Mutating a nanobody against a Pseudomonas mutase

The target is 5-(carboxyamino)imidazole ribonucleotide mutase from Pseudomonas.

Target sequence: MITPTNALIVVLEKLGIPYEVKVVSAHRTPDLLFQYADEAESRGIEVIIAGAGGAAHLPGMCAAKTHLPVLGVPVQSSMLSGVDSLLSIVQMPAGIPVATLAIGKAGAINAALLSASILGAKHPQFHAVLKKFRAEQTDSVLDNPDPRIA

Starting nanobody, numbered sequentially along the chain: DVQLVESGGGLVQPGGSLRLSCAASGRTDDSYVMGWFRQAPGKEREFVVAISKKRTIMDAVSLEGRFTISRDNAKNTVYLQINSLRPEDTAVYYCASLYLERDRKRGRWELDEYWGQGTLVTVSS

Folding the sequences together gives this model.
């Protein structure tokens, strides 16, 4: 039962991307969320990854308060297996985008990878580590065919 | 492969403390994330706390800071200090680790999780 946050952290650390984690409640602490989003750019943050489940307003609320790229990761819910989370995030009005990723662990992993792509435009080291990550994946396929099919 | 062995569980009184350990073996590389889950009788397994290779701590908000995790990379071991124990903390505590491994069927890299056998913590008068 690895959480999406755990999966995200694994890939961020593999890629060497500096990160911080903040837990907020959109419903109980909306002022804290807005302050975090509003201050993020001046604090040197370049990408925000926001995960939320259920009626997942957090990524959209964050995106409304910042010009930084916001990546939304829908978290799997008990009622609709995350489809409600996905629809709440992806159905943003025109003018306030959230780049929405897959539900759950796959989306969290891909959020880390997309962050490297975004950061790589300004920071060549992240472009390089992303290329290395993908090359290692390809080499594994080429070097280690499945022996059970022989 | 990876083997995780928990220890340190037992019977304690409310308000007491326990220190759980989880030793990992079978690999020379460090796992990226190690952590603790728990399962109370009749309930689903729930996340407690995790610590990354760079020592970032991820904890469940509902636990209100009573659970402290630390990591000794030289011993491949994580520790969970549980303070101010309450009867609702009674559960089997499982250690888990998360590695990057090849997908054996496709040759892709993937995140693999490994679990220990669990250690029982009972909080009662």
């Amino acid at each position: 039962m690895i959480t999406p946050t755990n999966a995200l952290i694994v890939v961020l650390e593999k890629l060497g991307i500096p990160y911080e984690v903040k837990v907020v409640s959109a419903h109980r602490t909306p002022d804290l969320l807005f302050q975090y989003a509003d201050e993020a750019e001046s604090r040197g943050i370049e990408v925000i990854i926001a995960g939320a489940g259920g009626a997942a307003h957090l990524p959209g609320m964050c995106a409304a308060k910042t010009h930084l790229p916001v990546l939304g990761v829908p978290v799997q819910s008990s009622m609709l297996s995350g489809v409600d989370s996905l629809l709440s995030i992806v159905q943003m009005p025109a003018g306030i985008p959230v780049a929405t990723l897959a539900i759950g662990k796959a989306g969290a992993i891909n959020a880390a990878l997309l962050s490297a792509s975004i950061l790589g435009a300004k920071h060549p080291q992240f472009h390089a580590v992303l290329k290395k990550f993908r090359a290692e994946q390809t080499d594994s396929v080429l070097d280690n065919p499945d022996p059970r099919i022989a | 492969d990876v083997q995780l062995v928990e220890s340190g569980g037992g019977l304690v009184q409310p308000g007491g403390s326990l220190r759980l350990s989880c030793a990992a073996s079978g690999r020379t590389d460090d796992s990226y994330v190690m952590g603790w889950f728990r399962q109370a009788p009749g309930k689903e397994r729930e996340f407690v706390v995790a610590i990354s290779k760079k020592r970032t701590i991820m904890d469940a908000v509902s636990l209100e800071g009573r659970f402290t995790i630390s990591r000794d990379n030289a011993k491949n071991t994580v520790y969970l200090q549980i303070n101010s124990l309450r009867p609702e903390d009674t559960a089997v505590y499982y250690c888990a680790s998360l590695y990057l491994e090849r997908d054996r069927k496709r040759g892709r890299w993937e995140l693999d999780e490994y679990w220990g056998q669990g250690t029982l913590v009972t909080v009662s008068s």

All the structures and binding outcomes here are computed predictions, not measurements.

We begin with M58V, in the nanobody's CDR2, where the methionine lies against the target's T5, N6 and I9. The mutation is predicted to stabilize the complex, and this becomes the best design so far. Valine reaches only T5, while the nanobody's D30 gains a salt bridge to target K14. Perhaps a shorter side chain lets the nanobody settle differently against the helix.

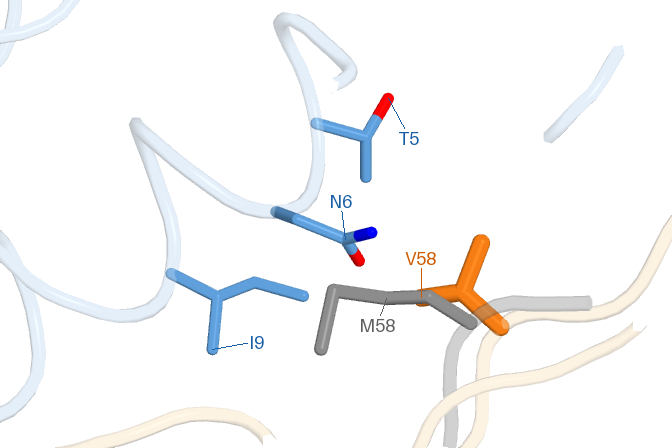
M58V beside target T5, N6 and I9, with the old side chain in gray, the new one in orange and target residues in blue. Dashes in these pictures mark polar contacts in a single prediction; only those that persist from model to model count as bonds in the text.

Round two tries L98W in CDR3. The leucine touches the target's I2, N6, A7 and V10. Tryptophan is expected to hurt, so leucine stays. The ring keeps only I2, and despite some gains elsewhere, framework residues F37 and F47 lose the target's M1 and T3. The extra bulk may be hard to accommodate.

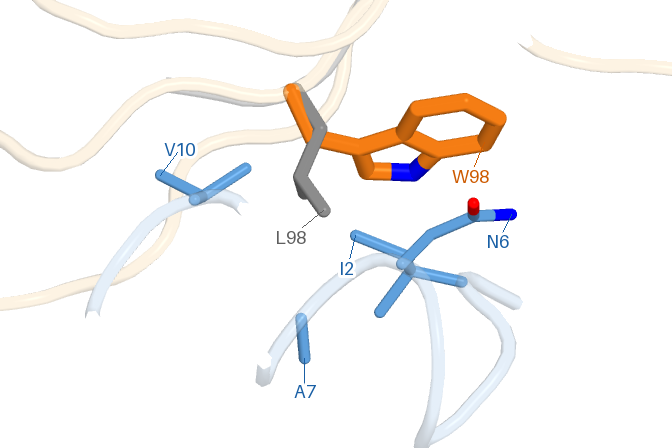
L98W with target I2, N6, A7 and V10.

Next come V58D and L98R, replacing the valine on target T5 and that same leucine. The pair is predicted to destabilize the complex severely, and we drop it. The model cannot place the nanobody with confidence. Both mutations bring charge to an uncharged surface, where shedding water is probably costly, but we cannot divide the blame.

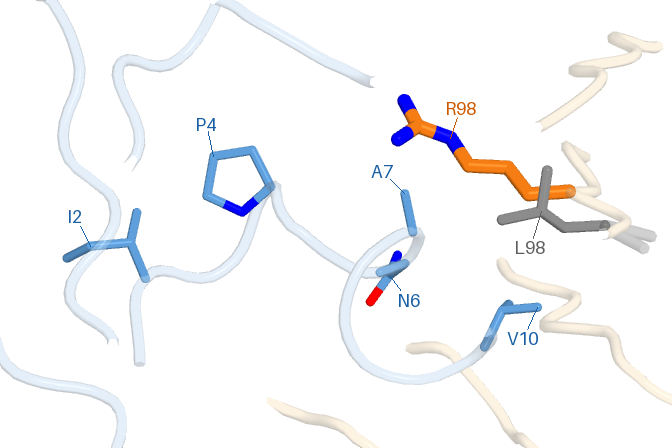
L98R with target I2, P4, N6, A7 and V10.

Round four combines S52V, R104S, G107S and W109M. The nanobody's S52 hydrogen-bonds to target E13, its R104 and G107 graze the region around target S140, and its W109 rests on target K14, F133 and E136. The set is expected to hurt badly and is discarded. No reliable binding arrangement emerges. Losing a hydroxyl or a broad aromatic ring could each contribute.

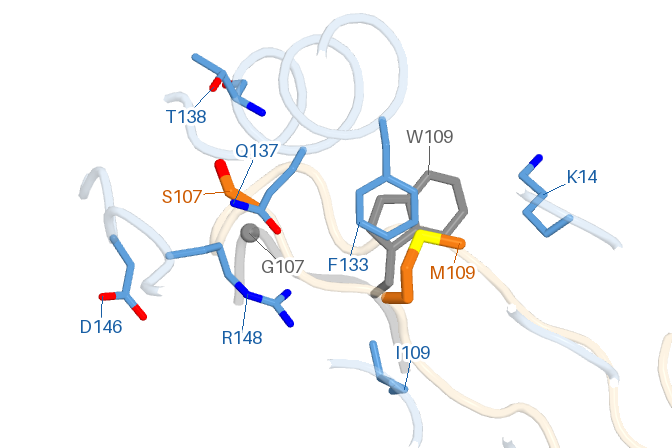
W109M and G107S, overlaid on the earlier pose, near target K14, I109, F133 and Q137.

Now we try D59S and L111V. In CDR2, D59 has no lasting contact with the target; in CDR3, L111 touches the target's A7, V10, V11, K105 and I109. Together they are expected to help, and both join the best design so far. S59 still makes no steady contact. V111 trades target V11 for I2 and forms a backbone hydrogen bond with K105. In CDR1, Y32 regains contacts with target V10, E13 and K14, although the D30 salt bridge goes. Better seating is plausible, but neither mutation is tested alone.

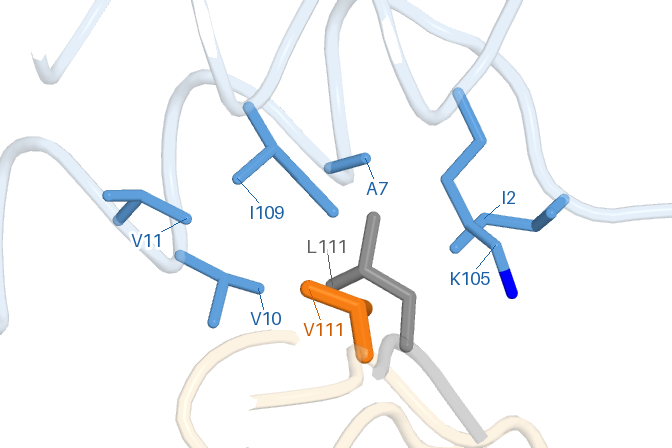
L111V among target I2, A7, V10, V11, K105 and I109.

Round six pairs T56L with L98F. The CDR2 threonine touches and hydrogen-bonds to target Y19, and the leucine now contacts target I2, N6 and V10. The prediction is a strongly destabilized complex, so neither is kept. L56 reaches target Y19 and V21 but has no hydroxyl for the hydrogen bond, and F98 holds only N6. The nanobody also lets go of target T3 and T5. Either mutation could be responsible.

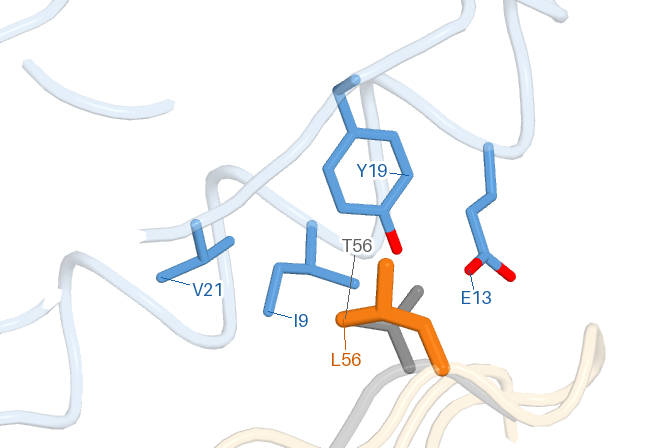
T56L near target I9, E13, Y19 and V21.

We return to L98W alone, with the leucine still on target I2, N6 and V10. It is predicted to destabilize the complex and is set aside. The tryptophan touches only N6, and the nanobody's R104 loses a salt bridge to target D143. In these surroundings the ring seems to fit less well than leucine.

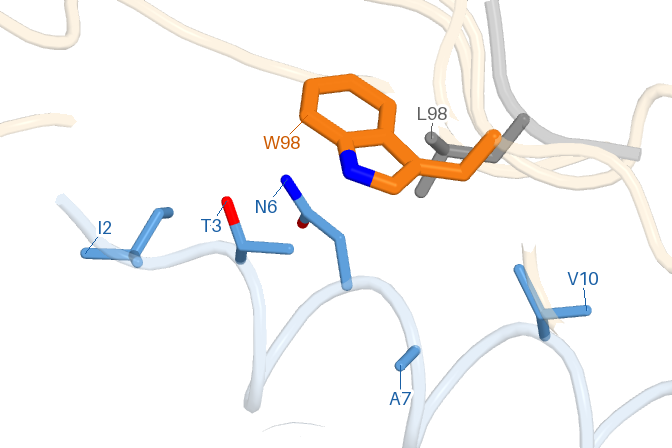
L98W with target I2, T3, N6, A7 and V10.

Round eight brings Y32D, S52L, T56L and W109S. On the target, the tyrosine covers V10, E13 and K14, the serine and threonine hydrogen-bond to E13 and Y19, and the tryptophan spans K14, F133, E136 and Q137, with a hydrogen bond to the F133 backbone. We expect this to hurt greatly, and we move on without it. The modelled placement becomes uncertain, perhaps because two rings and two hydroxyl partners disappear at once.

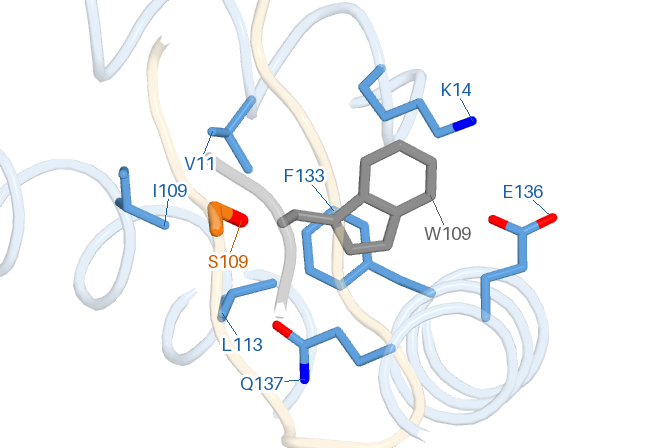
W109S, overlaid on the earlier pose, near target V11, K14, F133, E136 and Q137.

Then L98W is joined by R104K. The leucine has its same three partners, and the CDR3 arginine forms the salt bridge with target D143. This pair is expected to hurt and is not retained. W98 again touches only target N6, while K104 exchanges the salt bridge for a backbone hydrogen bond with target N144. Since L98W alone is already unfavorable here, lysine need not be the cause.

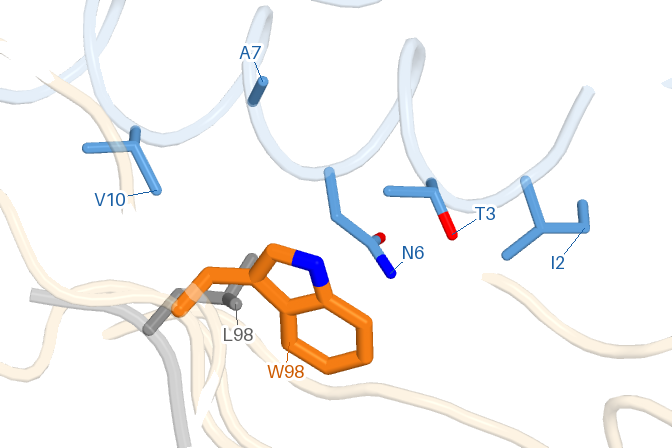
L98W beside target I2, T3, N6, A7 and V10.

Round ten makes one mutation, Y32E, at the ring lying over target V10, E13 and K14. It is predicted to destabilize the complex, so tyrosine remains. Glutamate finds no stable partner, and the nanobody's K54 loses its backbone hydrogen bond to target E13. One might expect attraction to K14, but the neighboring E13 carries a like charge, and glutamate probably cannot replace the ring's flat surface.

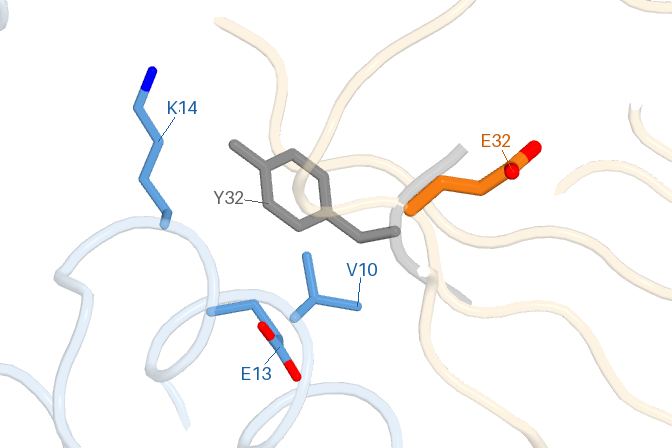
Y32E facing target V10, E13 and K14.

Next we take Y32F, V33R, T56Q and E110Y. Y32 and T56 have the contacts we have just seen, V33 in CDR1 sits on target N6, I9 and V10, and E110 in CDR3 only brushes target K105. The combination is expected to hurt substantially and is dropped. It yields no trustworthy pose. A long, charged arginine on a largely hydrophobic patch is one suspect, and we learn little about the milder Y32F.

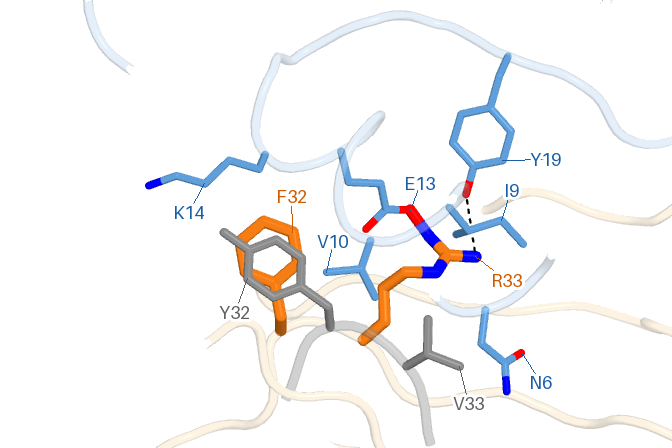
V33R and Y32F near target N6, I9, V10, E13, K14 and Y19.

Round twelve combines K53R, L98W, L100G and V111I. On the target, the CDR2 lysine skims E13, the first leucine touches I2, N6 and V10, the second touches V10 and K14, and the valine contacts I2, A7, V10 and I109, besides its backbone bond to K105. The set is predicted to stabilize the complex, and all four enter the best design so far.

R53 still only skims target E13, W98 touches I2, and G100 makes no steady contact. I111 keeps valine's four hydrophobic partners but loses the hydrogen bond. The nanobody's W109 trades target E136 for V11, and its R104 switches its salt bridge from target D143 to E136. Why is tryptophan at 98 tolerated now? Glycine at 100 may give CDR3 room to rearrange, but the contacts do not settle this, and no single mutation can take the credit.

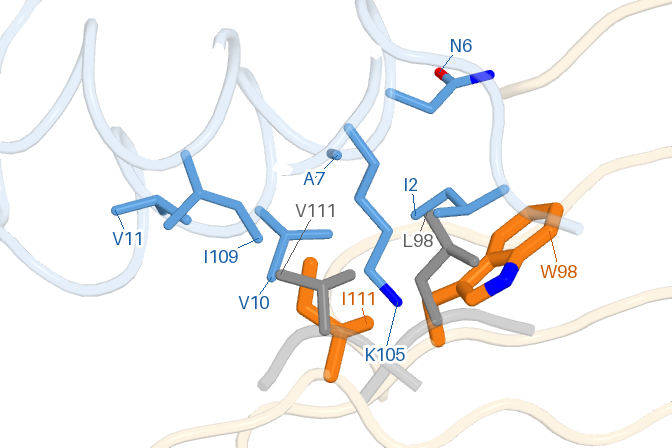
V111I and L98W with target I2, N6, A7, V10, V11 and I109.

Now comes W109S by itself, at the tryptophan resting on target V11, K14 and F133. It is predicted to destabilize the complex sharply, so we keep tryptophan. This one mutation leaves the model unable to position the nanobody confidently. The ring probably anchors CDR3 between two target helices, filling a space that serine cannot.

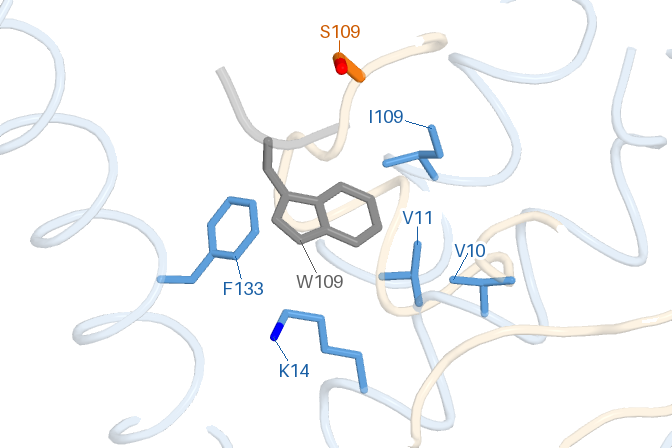
W109S, overlaid on the earlier pose, near target V10, V11, K14, I109 and F133.

Round fourteen tries Y32N, T56V, I111Y and E113Y. Y32 still covers target V10, E13 and K14, T56 bonds to Y19 and touches V21, and I111 occupies its hydrophobic patch. E113, in CDR3, touches target M1 and hydrogen-bonds to the I2 backbone. These are expected to hurt badly, and none is kept. There is no dependable pose to inspect. Crowding at 111, a missing ring and lost hydrogen bonds are all possible causes.

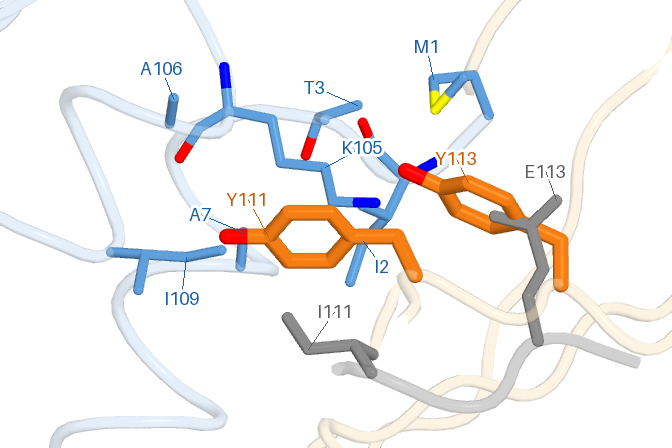
I111Y and E113Y, overlaid on the earlier pose, near target M1, I2, A7, K105 and I109.

We turn to Y32K, V33I, W98I and G107H. The two CDR1 residues cover the target helix from N6 to K14, W98 touches target I2, and G107 makes a backbone hydrogen bond with target S140. The complex is predicted to be greatly destabilized, and the set is rejected. Again the placement is unreliable. Lysine may be repelled by target K14, or histidine may strain the loop, but these effects are not separated.

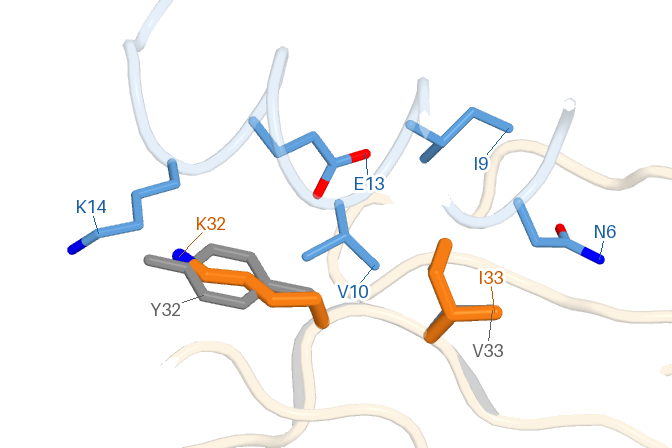
V33I and Y32K, overlaid on the earlier pose, near target N6, I9, V10, E13 and K14.

Round sixteen pairs W109T with E113Y, replacing the ring on target V11, K14 and F133 and the glutamate at target M1 and I2. They are expected to hurt severely and are left out. No convincing pose remains. Given the serine result, losing the tryptophan could be explanation enough, so the effect of E113Y is unresolved.

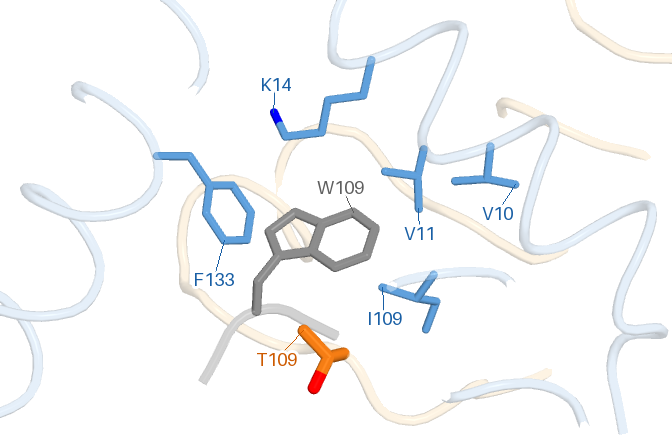
W109T, overlaid on the earlier pose, near target V10, V11, K14, I109 and F133.

The best design overall comes from round twelve and differs from the start by K53R, M58V, D59S, L98W, L100G and L111I. It is predicted to form a much more stable complex than the starting nanobody, with moderate confidence in the modelled interface.

Final sequence: DVQLVESGGGLVQPGGSLRLSCAASGRTDDSYVMGWFRQAPGKEREFVVAISRKRTIVSAVSLEGRFTISRDNAKNTVYLQINSLRPEDTAVYYCASWYGERDRKRGRWEIDEYWGQGTLVTVSS

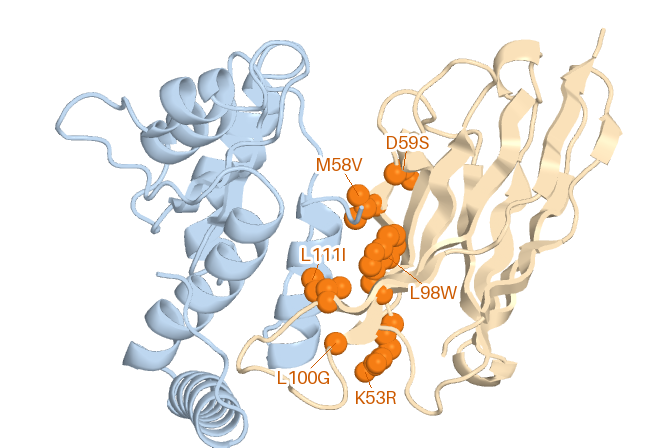
The whole final complex, with the target in pale blue, the nanobody in pale orange and side chains that differ from the start as orange spheres.

So what does this target want? The predictions favor hydrophobic coverage of its N-terminal helix and the neighboring surface. The clearest cases are the nanobody's W109, against target V11, K14 and F133, and its Y32, across target V10, E13 and K14. They also favor valine over methionine at nanobody position 58, and the best design has branched aliphatic side chains at 33 and 111, both against target V10.

Around that core, the favored design keeps hydroxyls at nanobody positions 52 and 56 for target E13 and Y19, R104 for target E136, G107 beside target S140, and E113 for the target's I2 backbone. These are changed only in groups, so their individual importance is less certain.

The predictions argue against shrinking the nanobody's W109 or putting glutamate at 32, and more tentatively against charges at 33, 58 or 98. They favor tryptophan at 98 only in the company of K53R, L100G and V111I; without those mutations, leucine is the better predicted choice.